Designing a minibinder against a heavy-metal-associated domain

The target is a heavy-metal-associated domain-containing protein from Gemmatimonadota.

Target sequence: MTSLQLTIDGMSCGHCVMAVQKALRALDGVDVQQVQIGSASLQFDPAKRTANDILEAVRDAGYEPHTAANA

Starting binder sequence: SSEEELRRLRERLDELMLRLFMLLYRAVKEEEEVVDRGFELMEEYFEAEDPEEMLEAARMLIRLARRYESEEMREVIRQIRRVRRRMLRIVRSQ

Modelled complex:
Amino acid sequence: MTSLQLTIDGMSCGHCVMAVQKALRALDGVDVQQVQIGSASLQFDPAKRTANDILEAVRDAGYEPHTAANA
Amino acid sequence: SSEEELRRLRERLDELMLRLFMLLYRAVKEEEEVVDRGFELMEEYFEAEDPEEMLEAARMLIRLARRYESEEMREVIRQIRRVRRRMLRIVRSQ
Repeated sequence: MTSLQLTIDGMSCGHCVMAVQKALRALDGVDVQQVQIGSASLQFDPAKRTANDILEAVRDAGYEPHTAANA
Repeated sequence: SSEEELRRLRERLDELMLRLFMLLYRAVKEEEEVVDRGFELMEEYFEAEDPEEMLEAARMLIRLARRYESEEMREVIRQIRRVRRRMLRIVRSQ
């Protein structure tokens, strides 16, 4: 599993959190750790999903995600 | 004022509800029916047209989560119940 931290523009309310949570849950190979206003943390199986798949799912939900640098 | 207190309580309740849902989700994420019900209750909570409908949805999420209760959930549930009781008191006194 590969860790991914996102910052997510456009999230302003609890509905936004629920929408992002739902979109990420629908992806096979993704394990959602935390979603909160403006951010999400998760792990994904690189054999099943790419980081871009995850970004696209958040965009489809109506929000603009950005990967945070993992040091 | 009562209006300001309700606003602060609602903001606190929103935060607590999201926390409870995430704890429930992590506990039961492979149980699709339970997860789906949790999503439905959160939707009812945020889309409610009046405060009593909103607070009833919160009560129902607690009932669902209680079946999978952990120590962390128990504390969150206690706080939700306290906020809910205060909000009901204000709403019903108007």

Every structure and outcome here comes from computational prediction, not from measurement in an assay.

What happens when the binder takes Arg26Gln and Glu47Trp together? The pair is predicted to be harmless, ranking about level with the starting design, which remains the parent sequence. Arg26, on the first helix, only grazes target Gln33, whereas Gln26 hydrogen-bonds to the backbone of target Val32 and Gln33. On the second helix, Trp47 rests against target His15 as Glu47 does. The added hydrogen bonding brings no net gain.

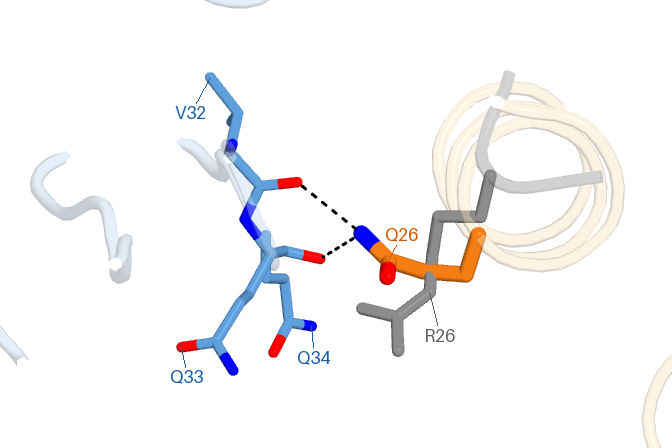
Arg26Gln near target Val32, Gln33 and Gln34, with the old side chain gray, the new one orange and target residues blue. The close-ups each come from a single predicted structure, whose polar contacts are dashed; a bond that most other predictions lack is treated as absent in the text.

How does a design with Phe21Leu and Glu47Gln compare? It ranks lower and is dropped. In the parent sequence, Phe21 of the first helix lies against target Met18 and Gln21, and Glu47 meets target His15. The variant cannot be placed reliably. Leucine may fill the ring's space poorly, but the two substitutions cannot be separated.

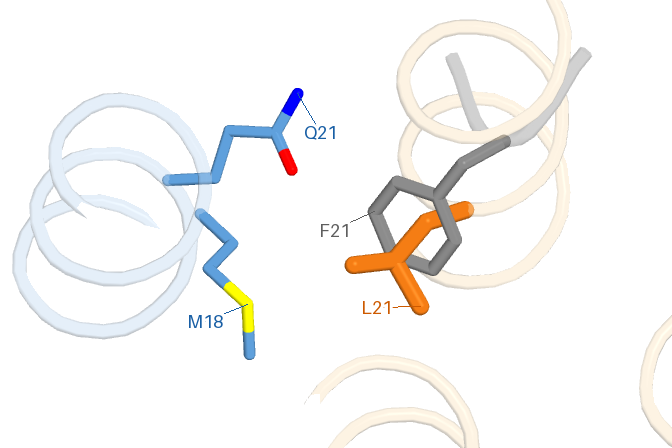
Phe21Leu beside target Met18 and Gln21.

What do Leu18Met and Tyr25Phe do to the first helix's hold on the target? Computed binding goes down, so neither is kept. Leu18 normally nestles against target Gly14, Val17 and Met18, and Tyr25 against target Arg25. The new binding position is uncertain, and either the more flexible methionine or the missing tyrosine hydroxyl could be responsible.

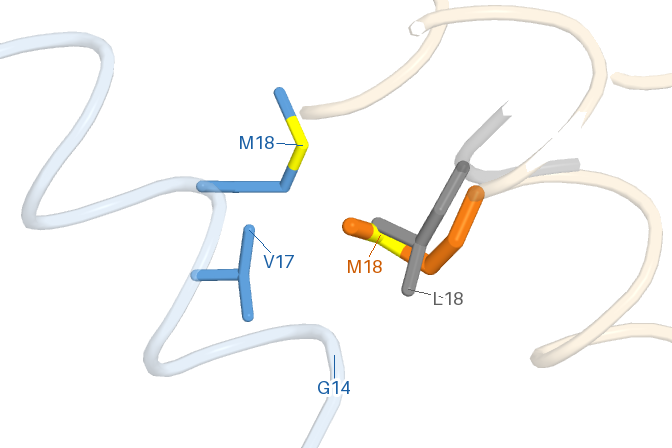
Leu18Met beside target Gly14, Val17 and Met18.

How does Phe46Asp fare on the second helix? It is strongly disfavored by the calculation and set aside. Phe46 covers target Gly14, His15 and Met18, while the variant yields no dependable complex. A short, charged side chain probably cannot cover this patch and is costly to bury.

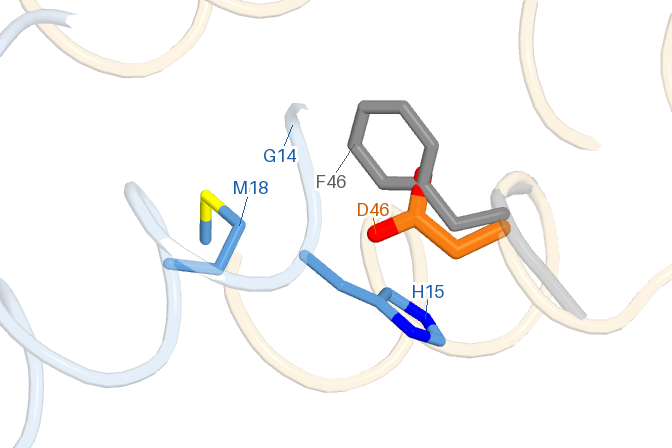
Phe46Asp, overlaid on the earlier design's pose, with target Gly14, His15 and Met18.

What follows from combining Leu18Lys with Glu32Ile? The design ranks far lower and is discarded, with no clear placement on the target. Glu32, on the second helix, only brushes target Arg25, while Leu18 occupies the nonpolar patch around target Val17. A charge in that patch is the likelier problem, though this pair cannot establish it.

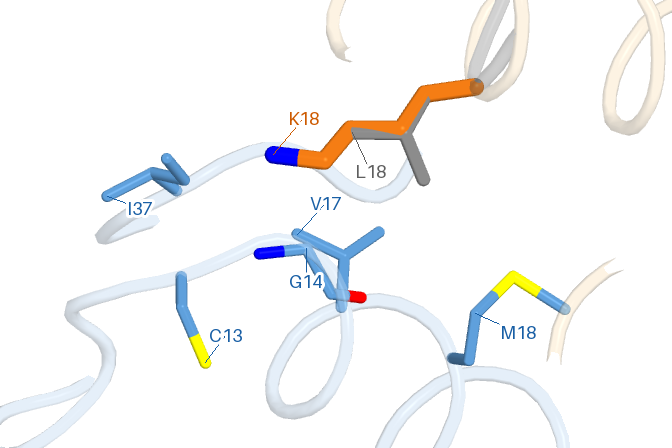
Leu18Lys, overlaid on the earlier design's pose, with target Cys13, Gly14, Val17, Met18 and Ile37.

What is the effect of Phe39Glu on the second helix? It is predicted to be helpful, and this design becomes the parent sequence. Phe39 lies across target Met18, Gln21, Lys22 and Arg25. Glu39 keeps the contact with Met18 and forms a salt bridge with Arg25, while binder Met22 gains contact with target Val35. This positively charged stretch of the target helix seems to suit a carboxylate better than a ring.

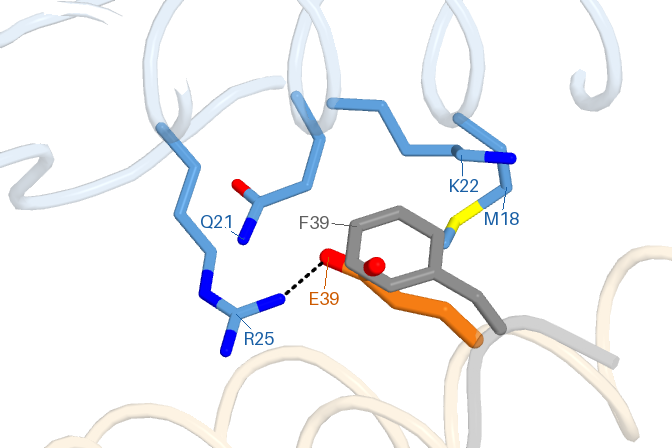
Phe39Glu among target Met18, Gln21, Lys22 and Arg25.

With Glu39 in place, what does Tyr25Trp do? Computed binding falls sharply, so Tyr25 stays. The tyrosine now touches Val32 on a target strand and hydrogen-bonds to its backbone. Tryptophan leaves the pose unresolved, plausibly because it is bulkier and cannot put a hydrogen-bonding group in the same spot.

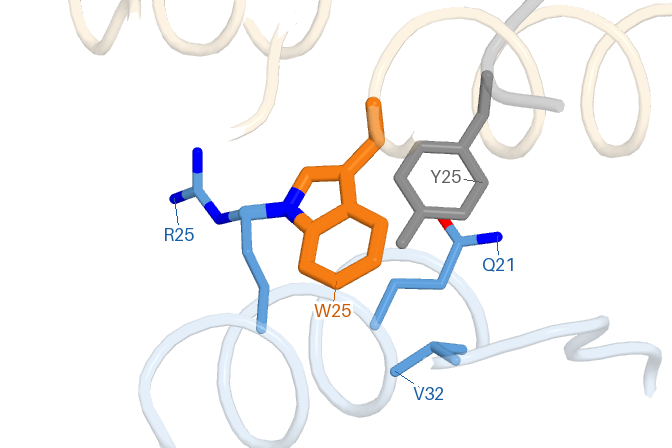
Tyr25Trp near target Gln21, Arg25 and Val32.

Where does a design with Leu18Phe and Arg26His rank? It ranks lower and is not carried forward. Phe18 retains target Gly14 and Val17 but loses Met18, and binder Met22 shifts from target Val35 to Gln34. His26 touches target Gln33 and hydrogen-bonds to the backbone there and at Val32. The larger ring at 18 may disturb the fit, although its effect is not isolated.

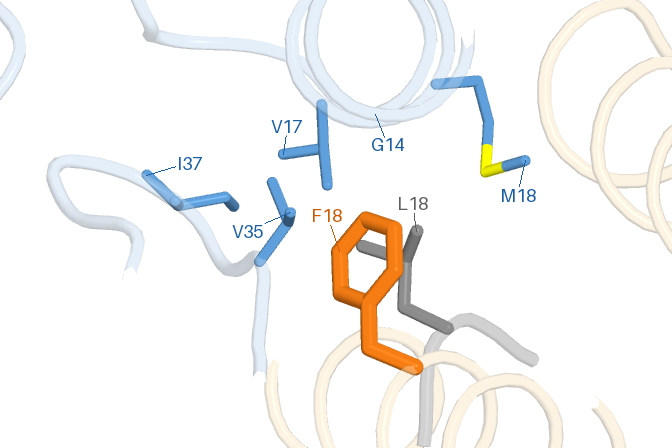
Leu18Phe near target Gly14, Val17, Met18, Val35 and Ile37.

What does the calculation make of Phe21His? It is predicted to be very harmful, and Phe21 is retained. Phenylalanine presses against target Met18 and Gln21, whereas the histidine design has no trustworthy pose. A smaller, more polar ring is probably a poor partner for the methionine.

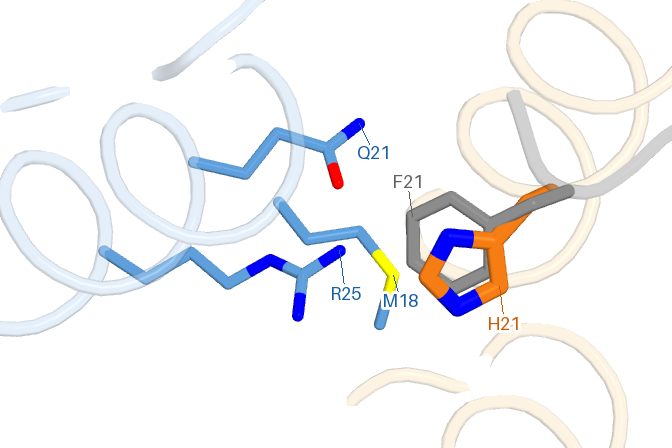
Phe21His near target Met18, Gln21 and Arg25.

How does Phe46Ala change the prediction? Computed binding goes down, and the parent sequence stands. Alanine makes no consistent contact where the ring covers target Gly14, His15 and Met18. Binder Leu18 also loses target Gly14, and Glu47 loses target His15, suggesting that the ring helps seat this end of the interface.

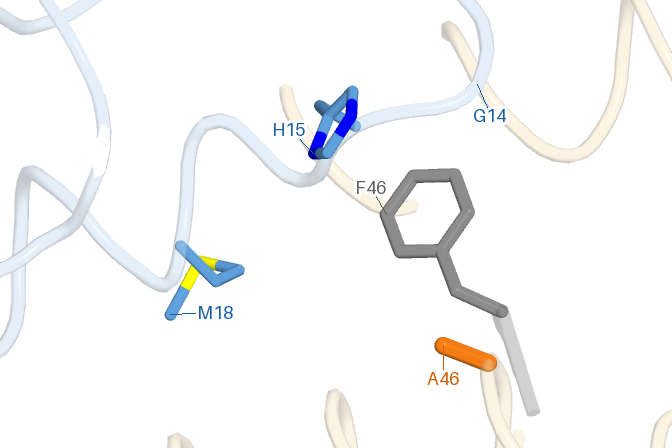
Phe46Ala beside target Gly14, His15 and Met18.

What comes of pairing Glu32His with Phe46Tyr? The calculation favors the pair, and both enter the parent sequence. His32 just skims target Arg25, as Glu32 does. Tyr46 preserves the ring's contacts and adds a hydrogen bond to the backbone of target Gly14, while binder Glu47 slips away from target His15. The hydroxyl is a plausible source of the gain, but this design alone cannot assign credit.

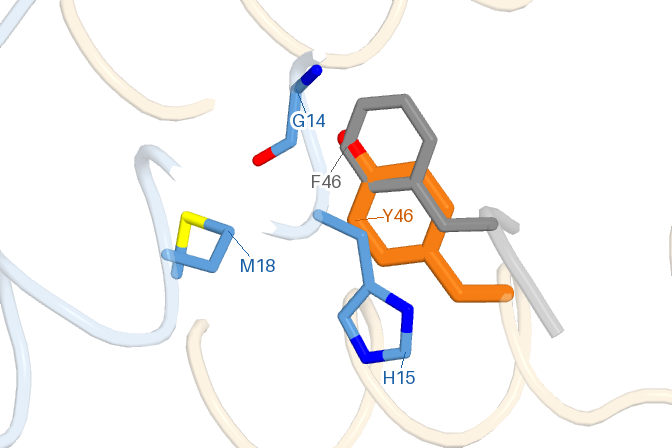
Phe46Tyr beside target Gly14, His15 and Met18.

How does the new parent sequence respond to Glu39Gly? The design ranks much lower and is rejected. Glu39 here lies along target Met18, Lys22 and Arg25, pairing with the arginine's charge. Glycine offers none of this and may also loosen the helix, which could explain why no reliable pose emerges.

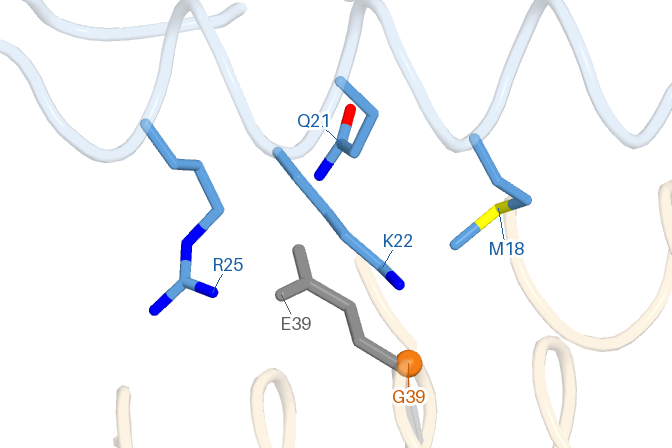
Glu39Gly, overlaid on the earlier design's pose, with target Met18, Gln21, Lys22 and Arg25.

What if Tyr46Phe is made while His32 stays? It is predicted to be harmful, so tyrosine remains. Phenylalanine still covers target Gly14, His15 and Met18 but cannot hydrogen-bond to the Gly14 backbone. Since only the hydroxyl differs, this comparison supports the inference that the bond matters.

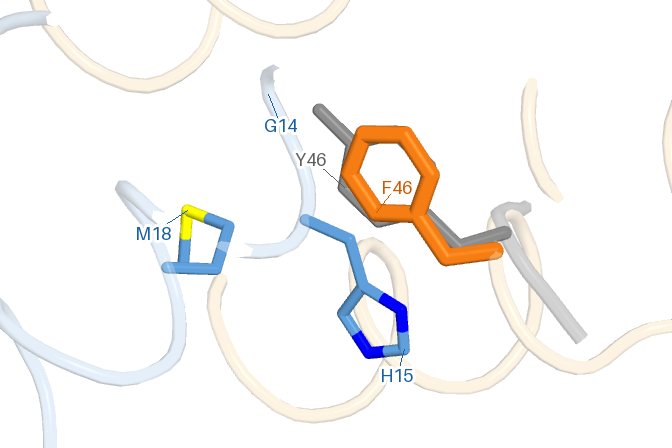
Tyr46Phe beside target Gly14, His15 and Met18.

And how does Tyr46Leu rank? It falls far below the parent sequence and is left behind. Leucine reaches target Gly14 and His15 but loses Met18 and the backbone hydrogen bond. Binder Glu39 no longer nestles against target Lys22 and Arg25, and Glu43 loses a hydrogen bond to target His15, though Met22 picks up target Gln21. Nonpolar character alone appears insufficient at 46.

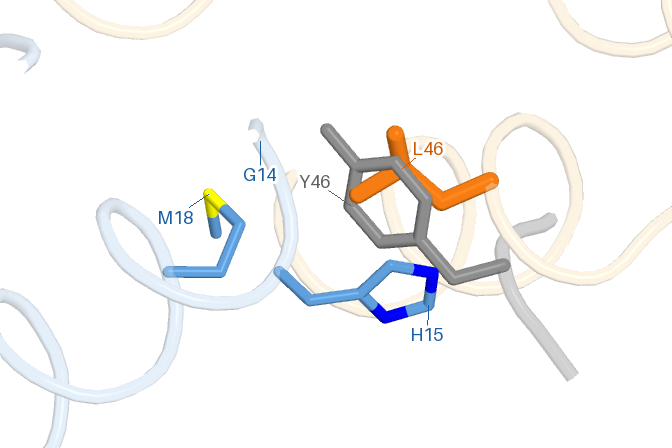
Tyr46Leu beside target Gly14, His15 and Met18.

What do Glu39Ala and Glu47Tyr do together? Computed binding drops steeply, the pose becomes uncertain, and neither is adopted. Glu47 has only a glancing contact with target His15, while alanine at 39 cannot form the salt bridge to target Arg25. That loss would fit the glycine result, but Tyr47 may contribute too.

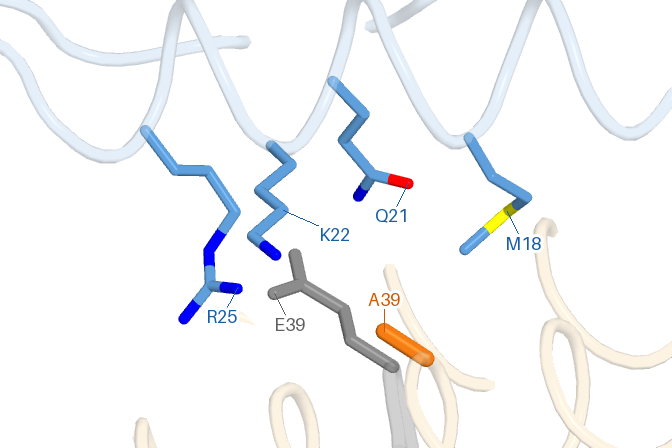
Glu39Ala among target Met18, Gln21, Lys22 and Arg25.

How do the neighboring substitutions Phe21Ala and Met22Phe perform? The calculation strongly disfavors them, leaving the parent sequence unchanged. Alanine removes the ring that meets target Met18 and Gln21, and phenylalanine adds bulk where Met22 touches target Val35. With no credible pose, either a cavity or crowding could explain the result.

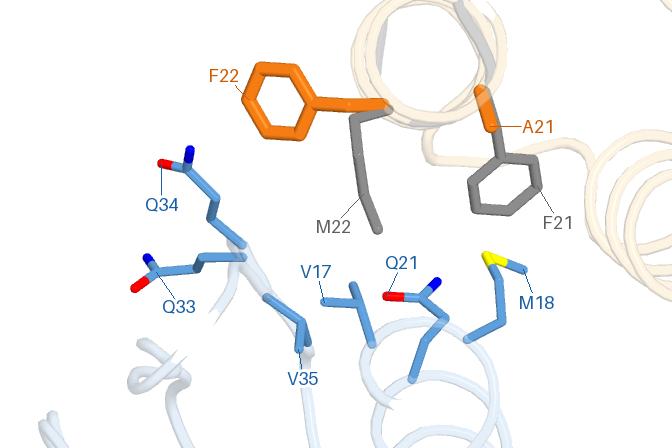
Met22Phe and Phe21Ala, overlaid on the earlier design's pose, with target Val17, Met18, Gln21, Gln33, Gln34 and Val35.

What results from Met22Gln with Gly38Ala? This design ranks higher, and both substitutions are kept. Gln22 trades methionine's nonpolar contact with target Val35 for a hydrogen bond to that residue's backbone. Binder Leu18 gains contact with target Ile37, and Glu43 with target His15. Position 38 has no lasting target contact either way, but alanine may steady the second helix, so the credit cannot be divided.

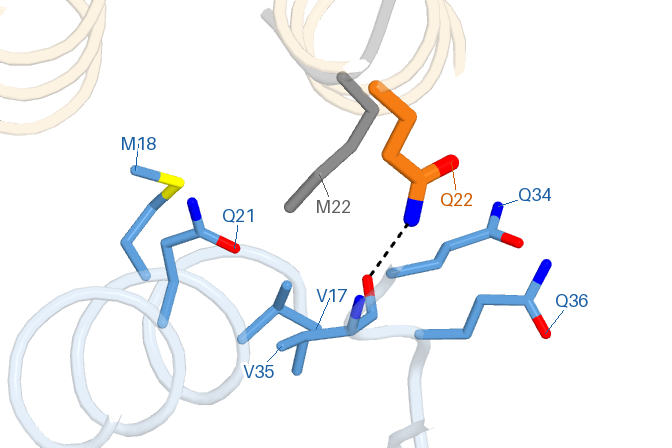
Met22Gln near target Val17, Met18, Gln21, Gln34, Val35 and Gln36.

That last design is the best overall, carrying Met22Gln, Glu32His, Gly38Ala, Phe39Glu and Phe46Tyr. It ranks far above the starting design, and its interface is predicted with confidence.

Final binder sequence: SSEEELRRLRERLDELMLRLFQLLYRAVKEEHEVVDRAEELMEEYYEAEDPEEMLEAARMLIRLARRYESEEMREVIRQIRRVRRRMLRIVRSQ

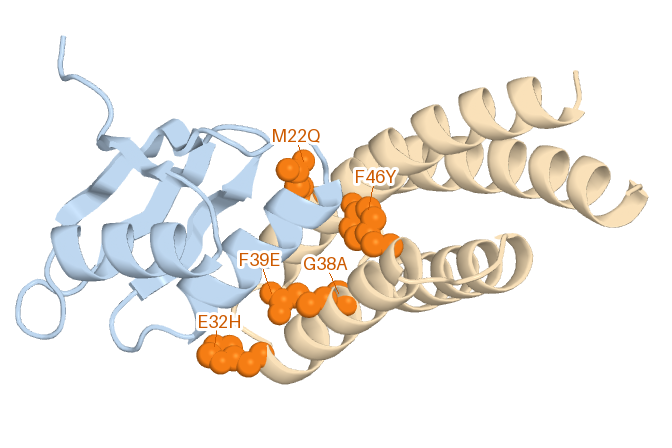
The whole final complex, with the target pale blue, the binder pale orange and side chains that differ from the start as orange spheres.

The predictions favor a binder that combines nonpolar cover of the target helix with well-placed polar groups. Binder Leu18 suits target Gly14, Val17 and Ile37, and Phe21 suits target Met18 and Gln21. Tyrosine is preferred at 46, where its ring covers the helix and its hydroxyl reaches the Gly14 backbone. Binder Tyr25 and Gln22 hydrogen-bond to the target backbone at Val32 and Val35, though the benefit of Gln22 is seen only alongside Ala38. Glutamate is favored at 39, joining binder Asp36 in salt bridges to target Arg25, while binder Lys29 pairs with target Asp31.

The calculations argue against histidine at binder position 21, tryptophan at 25, glycine at 39, and small, acidic or aliphatic replacements at 46. Every design that replaces Leu18 or Phe21 ranks lower, although most carry a second substitution. New backbone hydrogen bonds from position 26 come with no predicted gain in the pairs tried, so an added contact is not by itself a reason to expect stronger binding.